# Editing a nanobody against an AAA+ ATPase domain-containing protein

A tyrosine on a loop of the target, an AAA+ ATPase domain-containing protein, offers both its ring and its backbone to a 116-residue nanobody. Beside it lies a helical surface of mixed hydrophobic and charged residues. All structures and outcomes here come from computational prediction, not from measurement.

Target: MRSDKIVSMPGATQAPQQTTGVCEDHGQFSQKLTVIFGKEFRTTCPECQRIHAEEEKTRSQAHEAALAQLHMAQKLGAALIPKRFAGKTFAGYIADTAEQQKALKTCIRYAAEFKQIAAAGRCLLLLGKPGTGKTHLSVAVANEIMAKSSDTAVYRTIGSVLQAIRATYDHTSDQSESQILSSLISPSLLILDEIGVSKEKPSDFELTTLFAIINGRYEELRPTVIVSNLDAKALASAIGERCADRLREGGVIVIPFEWESQRGKEGF

Starting nanobody: EVQLVESGGGQVETGGSLRLSCQASGSIFSIGMMAWFRQRPGKEREFVATIWTSSGFTTYGSSVKGRFTISRDNAKSTVYLQMNSLKPEDTAVYYCYAVSYFEDSWGQGTQVTVSS

Computed backbone of the complex, before any changes:
């Protein structure tokens, strides 16, 4: 019986040989020569290899930084944050009192722990007097989350949402209801601002729309930030019992904003 | 300017079925989201079911989910509510609701009575 072993062929692999190479820039170096199927393979200058590896690392790091900037710009373009608030950060929030500092600390922690927050679907309510920095902090949360991860955020006022949906009922509209609703349910974070700003009772359209959004996000474990001039008791009436129940089941965090307006403190 | 006309109400025994209809008219714009609400004796008006336009998305009140089905015929501008496994607690005036480009509209209501 003959063995079907690998047949050695002329010019097959030879043992590596030590030789001396010469680099124009770095001089002599220890070189290995390997011959495989009659082709010579020579190691190159170690100093040139080190320089090229460092250049590749620098180029790769620059490319990654450029992609991250592009992705952040795309997220910011889709976030619909008003120009007045677009640059709001935690560092820019003036917290002179213990209550203001507590509100700031809670928002910083919410953003820092967003992975655990999102796993629980935990919503955040910023409730209280106008001009107390609620929108500033809500946007600061969104900006922090978007900067630290692949997460997305969207900001809308409830009035603008209702208006956008009504606009789809024009035959000339190139958007649909489902596109508007999907854009509010799919982001990692949604900020709904100006809840309860009208002195009139919320319409059934508003209540039904709020439930579609809040329940859709609840089912997908996607937190909602609610910003309102109402307190927690009045908010439950303004969003409806079904929405309030969904928020409580998710383990909602409530921050009261009960200090004096900060408008005009910095001068205009 | 949008008018909503409900029909299909009446009396039925417990466990029975009824189908409500609501036809919208009088608008040159599309009729958007449509819904059913009801007012039970001594209670405030409450949500029953919603149907959004071409998305087909529907939502239901917790007390009717699994028993009631909302549907629509866009060609007739009509919304339907199929009510199955009816209970005495379903006794109410049922109101049609519709959203258009400019305004919301309510029907006049239709009585549903479920006897024991």
């Amino acid at each position: 019986m003959r063995s079907d072993k690998i047949v050695s062929m002329p010019g097959a692999t030879q043992a590596p040989q030590q030789t001396t190479g010469v680099c124009e820039d770095h001089g002599q170096f220890s070189q290995k020569l390997t011959v495989i199927f009659g082709k010579e393979f020579r190691t190159t200058c170690p100093e040139c290899q080190r320089i090229h590896a460092e250049e590749e690392k620098t180029r790769s790091q620059a490319h990654e930084a450029a992609l991250a900037q592009l992705h952040m710009a795309q997220k910011l373009g889709a976030a619909l944050i008003p120009k007045r608030f677009a640059g709001k950060t935690f560092a820019g929030y003036i917290a002179d009192t213990a209550e203001q500092q507590k509100a700031l600390k809670t928002c910083i922690r919410y953003a820092a722990e967003f992975k655990q927050i999102a796993a629980a679907g935990r919503c955040l309510l910023l409730l209280g007097k106008p001009g107390t920095g609620k929108t500033h902090l809500s946007v600061a949360v969104a900006n922090e989350i978007m900067a630290k991860s692949s997460d997305t955020a969207v900001y809308r006022t409830i009035g603008s949402v209702l208006q956008a949906i009504r606009a789809t009922y024009d035959h000339t509209s190139d958007q649909s209801e489902s596109q508007i609703l999907s854009s509010l349910i799919s982001p990692s974070l949604l900020i709904l601002d100006e809840i309860g700003v009208s002195k009139e009772k919320p319409s059934d359209f508003e209540l039904t729309t709020l439930f579609a959004i809040i329940n859709g996000r609840y089912e997908e474990l996607r937190p909602t930030v609610i910003v309102s001039n109402l307190d927690a008791k009045a908010l439950a009436s303004a969003i409806g019992e079904r929405c309030a129940d969904r928020l409580r089941e998710g383990g909602v965090i409530v921050i009261p904003f009960e200090w004096e307006s900060q408008r005009g403190k910095e001068g205009f | 300017e949008v008018q909503l006309v409900e029909s299909g109400g009446g009396q039925v025994e417990t466990g029975g079925s009824l189908r409500l209809s609501c036809q919208a008219s009088g608008s040159i714009f599309s009729i958007g989201m449509m819904a059913w609400f009801r007012q039970r004796p001594g209670k405030e008006r409450e949500f029953v079911a919603t149907i959004w336009t071409s998305s087909g998305f529907t939502t239901y009140g917790s007390s009717v989910k699994g028993r009631f089905t909302i549907s629509r015929d866009n060609a007739k501008s009509t919304v339907y509510l199929q009510m199955n496994s009816l209970k005495p607690e379903d006794t109410a005036v049922y109101y049609c609701y519709a959203v258009s480009y400019f305004e919301d509209s309510w029907g006049q209501g239709t009585q549903v009575t479920v006897s024991s």

Numbering is sequential along each chain, rather than by an antibody scheme, so residues numbered above 116 are always the target's. The tyrosine is Tyr169. Each candidate is built from, and compared with, the working design, the best one so far.

## S30V

Ser30 in the binder's CDR1 lies against target Tyr169, pairs with it through a backbone hydrogen bond, and hydrogen-bonds to His171. With valine here, the candidate outperforms the start in silico and becomes the working design. Val30 keeps the backbone bond and touches both rings, suggesting that nonpolar contact suits this spot better than a hydroxyl.

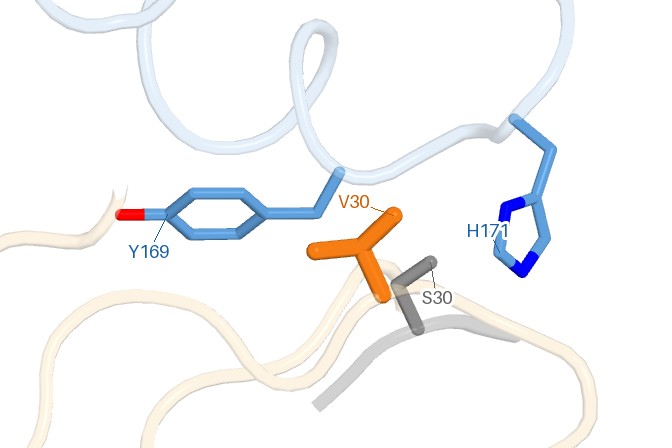
S30V beside Tyr169 and His171, with the old side chain gray, the new one orange and target residues blue. In every panel, a dashed line is a polar contact in that particular model; the text counts only contacts that most of the models share.

## F29L

Phe29 in CDR1 rests against target Asp170. Leucine makes a poorer predicted binder and is dropped. It finds no steady contact, and Val30 loses its backbone bond to Tyr169, so the ring may help position this stretch of CDR1.

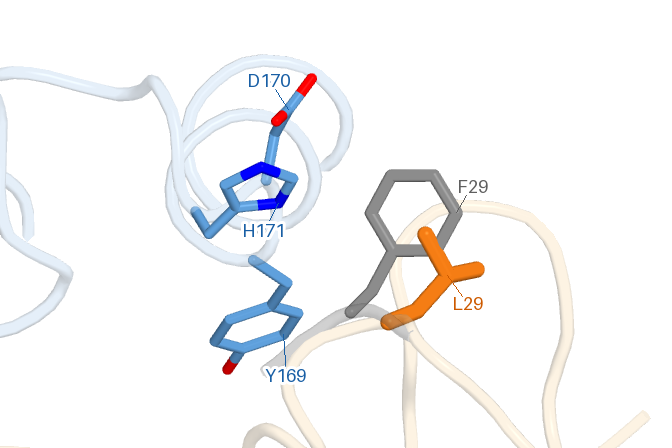
F29L near Tyr169, Asp170 and His171.

## V30S and T53I

Val30, which contacts Tyr169 and His171, reverts to serine, while isoleucine replaces CDR2 Thr53, which hydrogen-bonds to target Glu177 through backbone and side chain. The candidate underperforms badly in silico and is discarded. No reliable complex emerges, and this result alone cannot divide the loss between the edits.

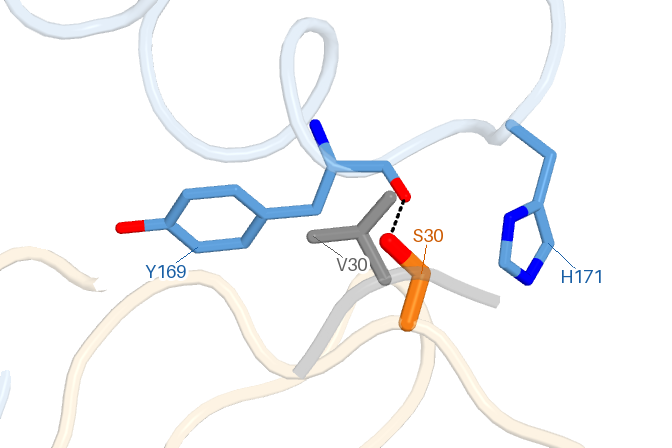
V30S near Tyr169 and His171.

## I28T and T59V

In the working design, the backbone of CDR1 Ile28 bonds to target His171, and CDR2 Thr59 touches Phe211. Together the edits are expected to hurt greatly, and neither is kept. The model cannot place the binder with confidence. Both edits preserve branching while changing polarity, but the contacts do not show which matters.

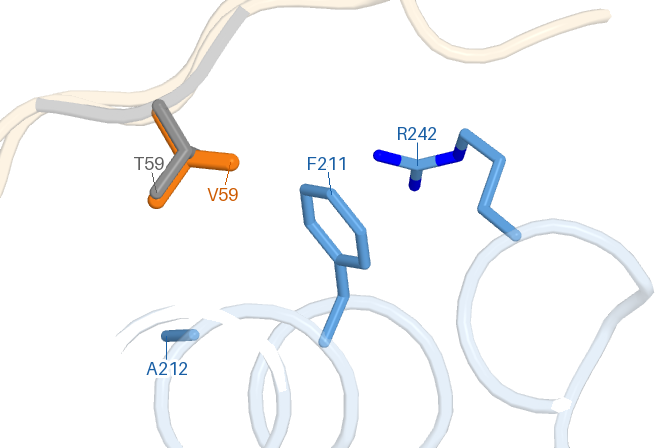
T59V, laid onto the earlier design's pose, near Phe211, Ala212 and Arg242.

## W52F

Trp52 in CDR2 spans the target's helical surface, touching Ile165, Glu177, Leu181, Phe205, Thr209 and Ala212. The phenylalanine candidate is expected to be a weaker binder and is set aside. The smaller ring retains only Glu177, Leu181 and Ala212. Ser55 gains hydrogen bonds to Glu177 and Thr59 reaches Ala212, but Thr53 loses its side-chain bond to Glu177 and Met33 its backbone bond to Tyr169. In this background, the rearrangement apparently fails to repay the lost coverage.

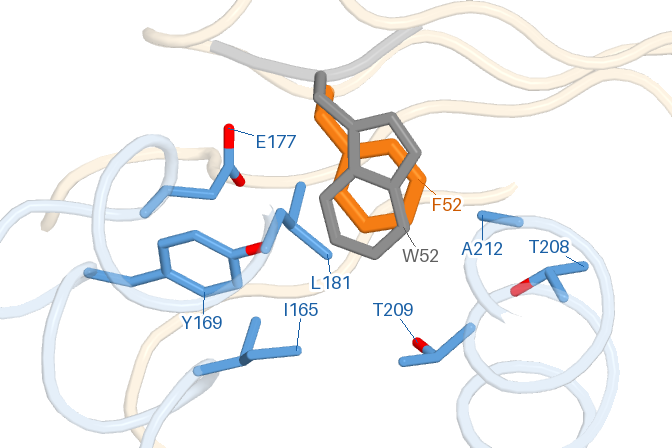
W52F among Ile165, Tyr169, Glu177, Leu181, Thr208, Thr209 and Ala212.

## T53I

Thr53, hydrogen-bonded to target Glu177, now changes alone. The result is a much poorer predicted binder, so threonine stays. No dependable pose is found, probably because isoleucine puts a bulkier, nonpolar group where the carboxylate had a hydroxyl partner. This edit could by itself account for the earlier loss with V30S.

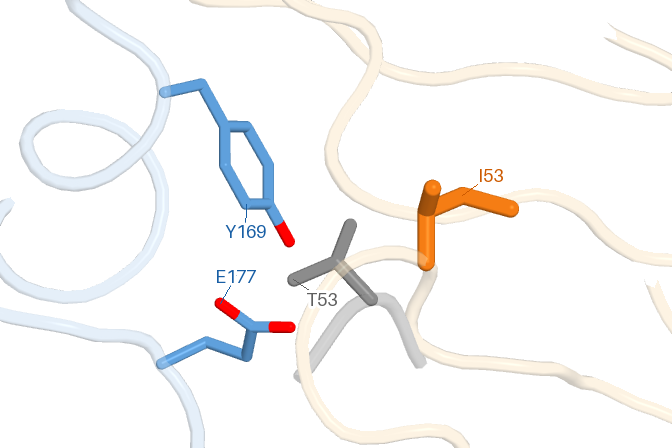
T53I near Tyr169 and Glu177.

## F29Y

Phe29, against target Asp170, gains a hydroxyl. This candidate underperforms in silico and is not retained. Tyr29 still touches Asp170, while Ser54 gains contacts with Glu177 and Ser178, and Tyr101 with Tyr169. The contacts do not explain the decline, but an aromatic ring alone seems insufficient here.

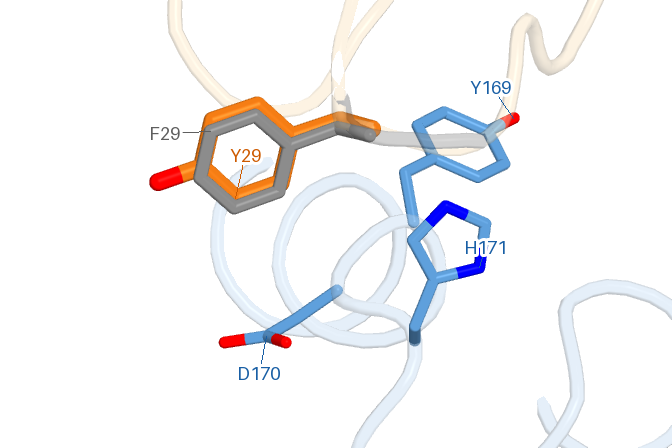
F29Y near Tyr169, Asp170 and His171.

## Y101K

Tyr101 in CDR3 lies against target Ala167 and Asp170. Lysine gives a better predicted binder, which becomes the working design. Lys101 runs along Tyr169 and forms a salt bridge with Asp170. Val30 also reaches Asp170, although Ile28 loses its bond to His171. Charge complementarity with the acidic loop is the likely benefit.

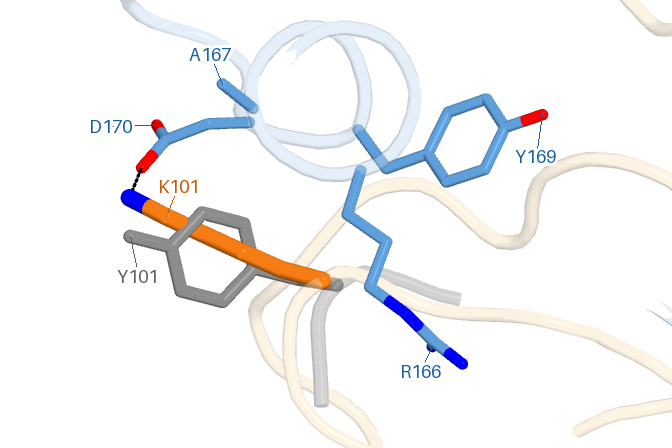
Y101K near Arg166, Ala167, Tyr169 and Asp170.

## K101E

Lys101, the salt-bridge partner of Asp170, has its charge reversed. The edit is expected to hurt, and lysine remains. Glu101 still touches Tyr169 but brings a like charge close to Asp170. Ile28 regains its His171 bond, yet Phe29 and Val30 lose contact with Asp170, and Val30 its backbone bond to Tyr169. Repulsion may unsettle the grip on the whole loop.

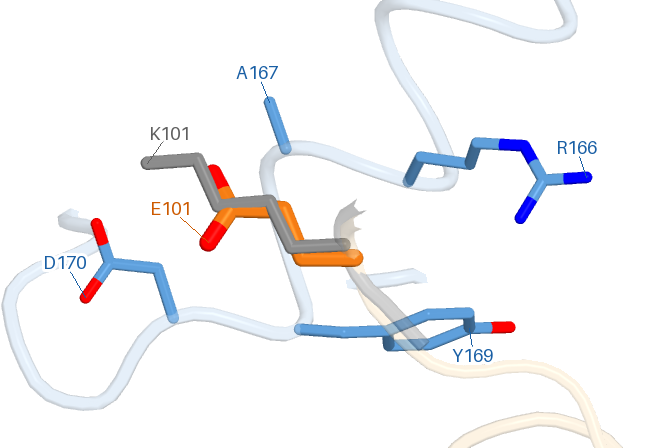
K101E near Arg166, Ala167, Tyr169 and Asp170.

## W52H and S100M

Trp52 covers the helical surface around Leu181 and Phe205, and CDR3 Ser100 bonds through its backbone to target Arg166. With both replaced, the candidate is expected to be a far weaker binder and is rejected. Met100 keeps the backbone bond, whereas His52 contacts only Glu177, with a hydrogen bond. The backbone bonds from Met33 to Tyr169 and from Ser54 to Glu177 disappear. Lost hydrophobic coverage is a plausible cause, though neither edit is isolated.

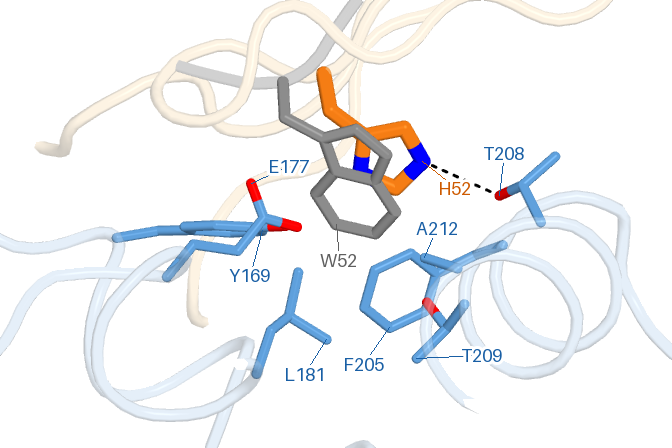
W52H among Tyr169, Glu177, Leu181, Phe205, Thr208, Thr209 and Ala212.

## E103D

Glu103 in CDR3 only grazes target Arg166. Aspartate performs about equally in silico, and the working design is unchanged. Asp103 makes a backbone hydrogen bond to Arg166, but with the charge conserved, side-chain length seems to matter little.

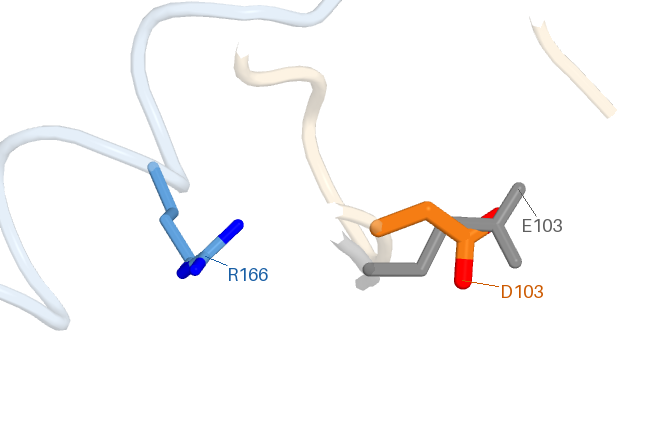
E103D near Arg166.

## K101I

Lys101, lying along Tyr169 and paired with Asp170, becomes isoleucine. The candidate falls far short of the working design in silico and is dropped. Its placement on the target is uncertain. Losing the salt bridge cannot be the whole reason, since tyrosine and glutamate both allow a complex. A side chain branched close to the backbone may fit poorly here.

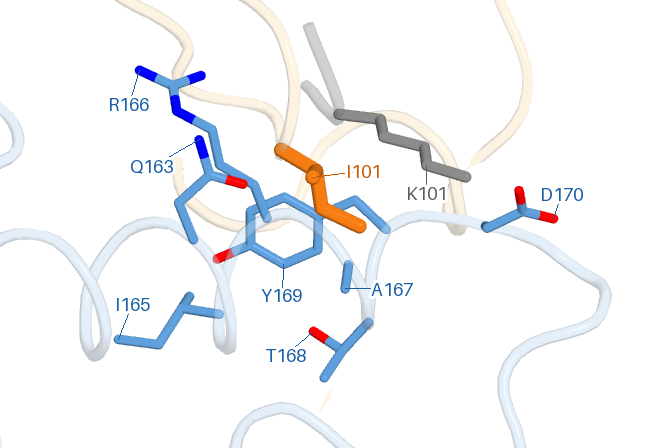
K101I, laid onto the earlier design's pose, near Arg166, Ala167, Tyr169 and Asp170.

## Y97E

Tyr97 in CDR3 contacts target Asp204 and Phe205 and hydrogen-bonds to the Phe205 backbone. Glutamate is expected to hurt severely and is not adopted. Those interactions vanish, leaving a carboxylate near Asp204, so lost packing and repulsion probably compound each other.

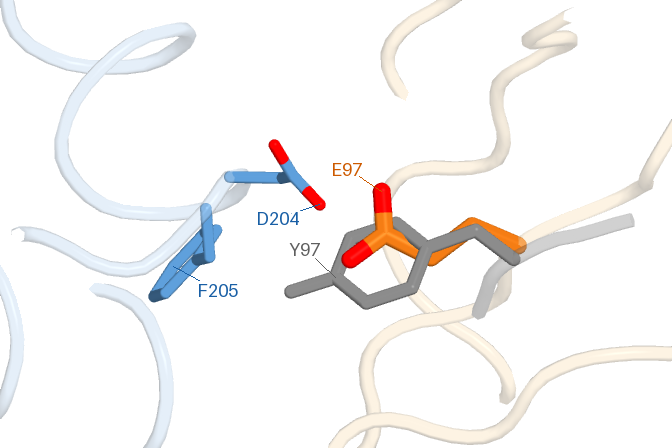
Y97E near Asp204 and Phe205.

## V99Q

Val99 in CDR3 nestles among target Arg166, Tyr169 and Phe205. Glutamine yields a far poorer predicted binder, so valine stays. The model settles on no trustworthy arrangement. A longer, polar side chain is probably ill suited to the space between these rings.

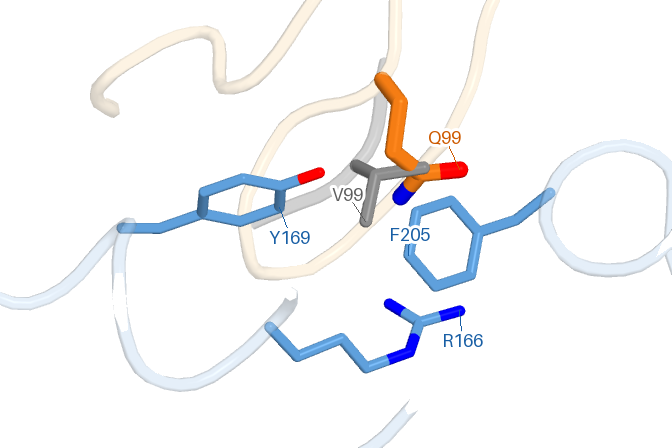
V99Q among Arg166, Tyr169 and Phe205.

## I28Y

Ile28 in CDR1 now makes only marginal contact with target His171. Tyrosine is expected neither to help nor to hurt appreciably, and is not carried forward. Tyr28 bonds to His171 through its backbone, suggesting that the side chain contributes little.

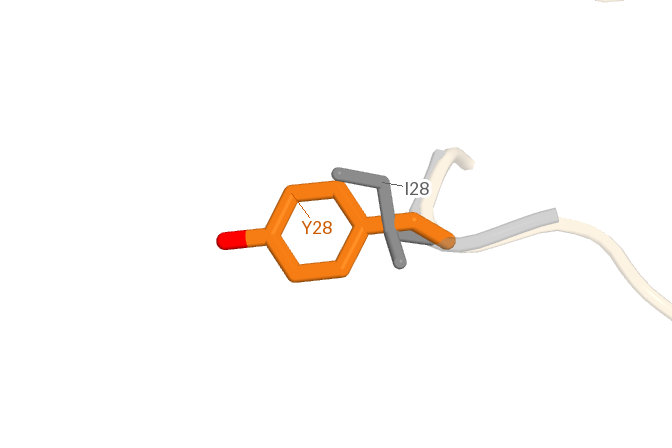
I28Y, with no target residue close enough to be drawn.

## S100P

Ser100 hydrogen-bonds to target Arg166 through its backbone. With proline, the candidate underperforms by a wide margin in silico and is discarded. No convincing complex is modelled. Proline lacks an amide hydrogen and restricts the backbone, either of which could disrupt this bond or displace neighboring Val99 and Lys101.

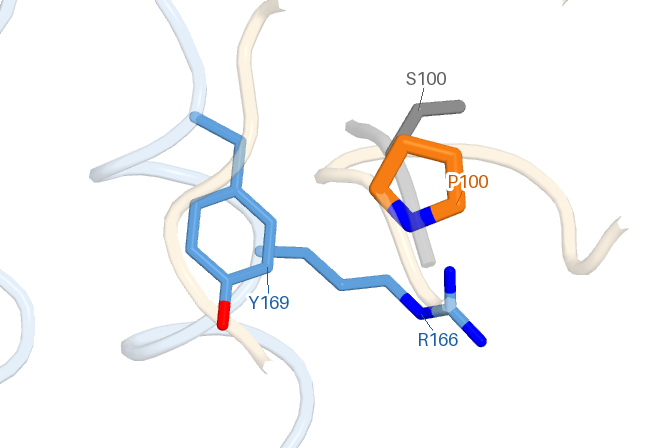
S100P, laid onto the earlier design's pose, near Arg166 and Tyr169.

## W52F and S54G

Trp52 covers the helical surface, while nearby Ser54 bonds through its backbone to target Glu177 and through its side chain to the Ser178 backbone. The doubly edited candidate is expected to be a stronger binder and becomes the working design.

Phe52 again touches only Glu177, Leu181 and Ala212. Gly54 keeps the backbone bond to Glu177, and Ser55 gains one as Thr53 loses its own. Framework Phe47 newly reaches Thr208 and Phe211. Glycine may let CDR2 settle around the smaller ring, since W52F alone underperformed earlier. However, S54G is never tested alone, and that earlier candidate lacked Lys101, so the credit cannot be assigned.

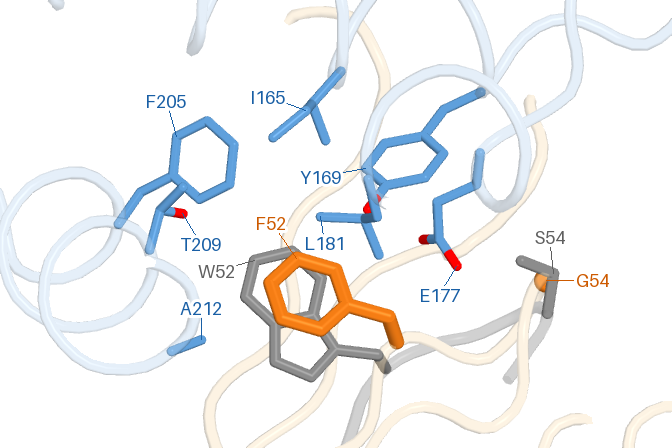
W52F and S54G near Ile165, Tyr169, Glu177, Leu181, Phe205, Thr209 and Ala212.

## The final design

The best design overall carries S30V, W52F, S54G and Y101K. It is a far better predicted binder than the start, and its interface is modelled with confidence.

Final nanobody: EVQLVESGGGQVETGGSLRLSCQASGSIFVIGMMAWFRQRPGKEREFVATIFTGSGFTTYGSSVKGRFTISRDNAKSTVYLQMNSLKPEDTAVYYCYAVSKFEDSWGQGTQVTVSS

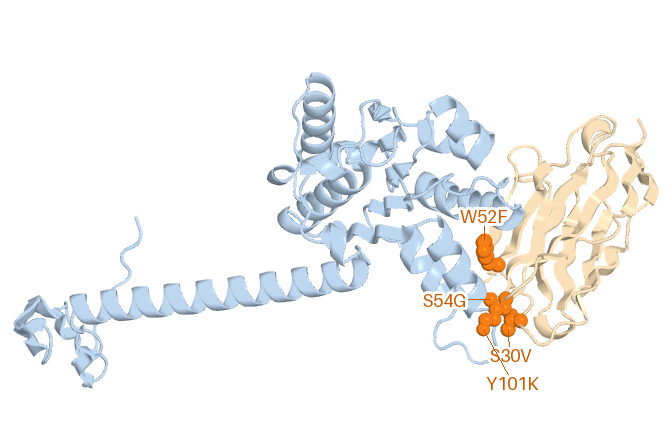
The final complex, with the target pale blue, the binder pale orange and side chains that differ from the start as orange spheres.

## What the predictions favor

At the target's Tyr169 loop, the predictions favor phenylalanine at binder position 29, valine at 30, and lysine at 101 to pair with Asp170. Backbone bonds from Val30 and Met33 to Tyr169 accompany these contacts. Toward Arg166 and Phe205, they favor a compact hydrophobic residue at 99, tyrosine at 97, and a backbone at 100 free to hydrogen-bond.

On the helical surface around Leu181 and Ala212, they favor a hydrophobic aromatic at 52, with phenylalanine preferred only in the design that also has Gly54. CDR2 should offer hydrogen bonds to Glu177, and threonine is preferred to isoleucine at 53. The final model also has salt bridges from Asp104 to Arg166 and from Lys65 to Glu219, though no edit tests them.

The predictions disfavor acidic side chains facing Asp170 or Asp204, leucine or tyrosine at 29, glutamine at 99, proline at 100 and isoleucine at 101. Positions 28 and 103 tolerate the single edits tried, without predicted gain.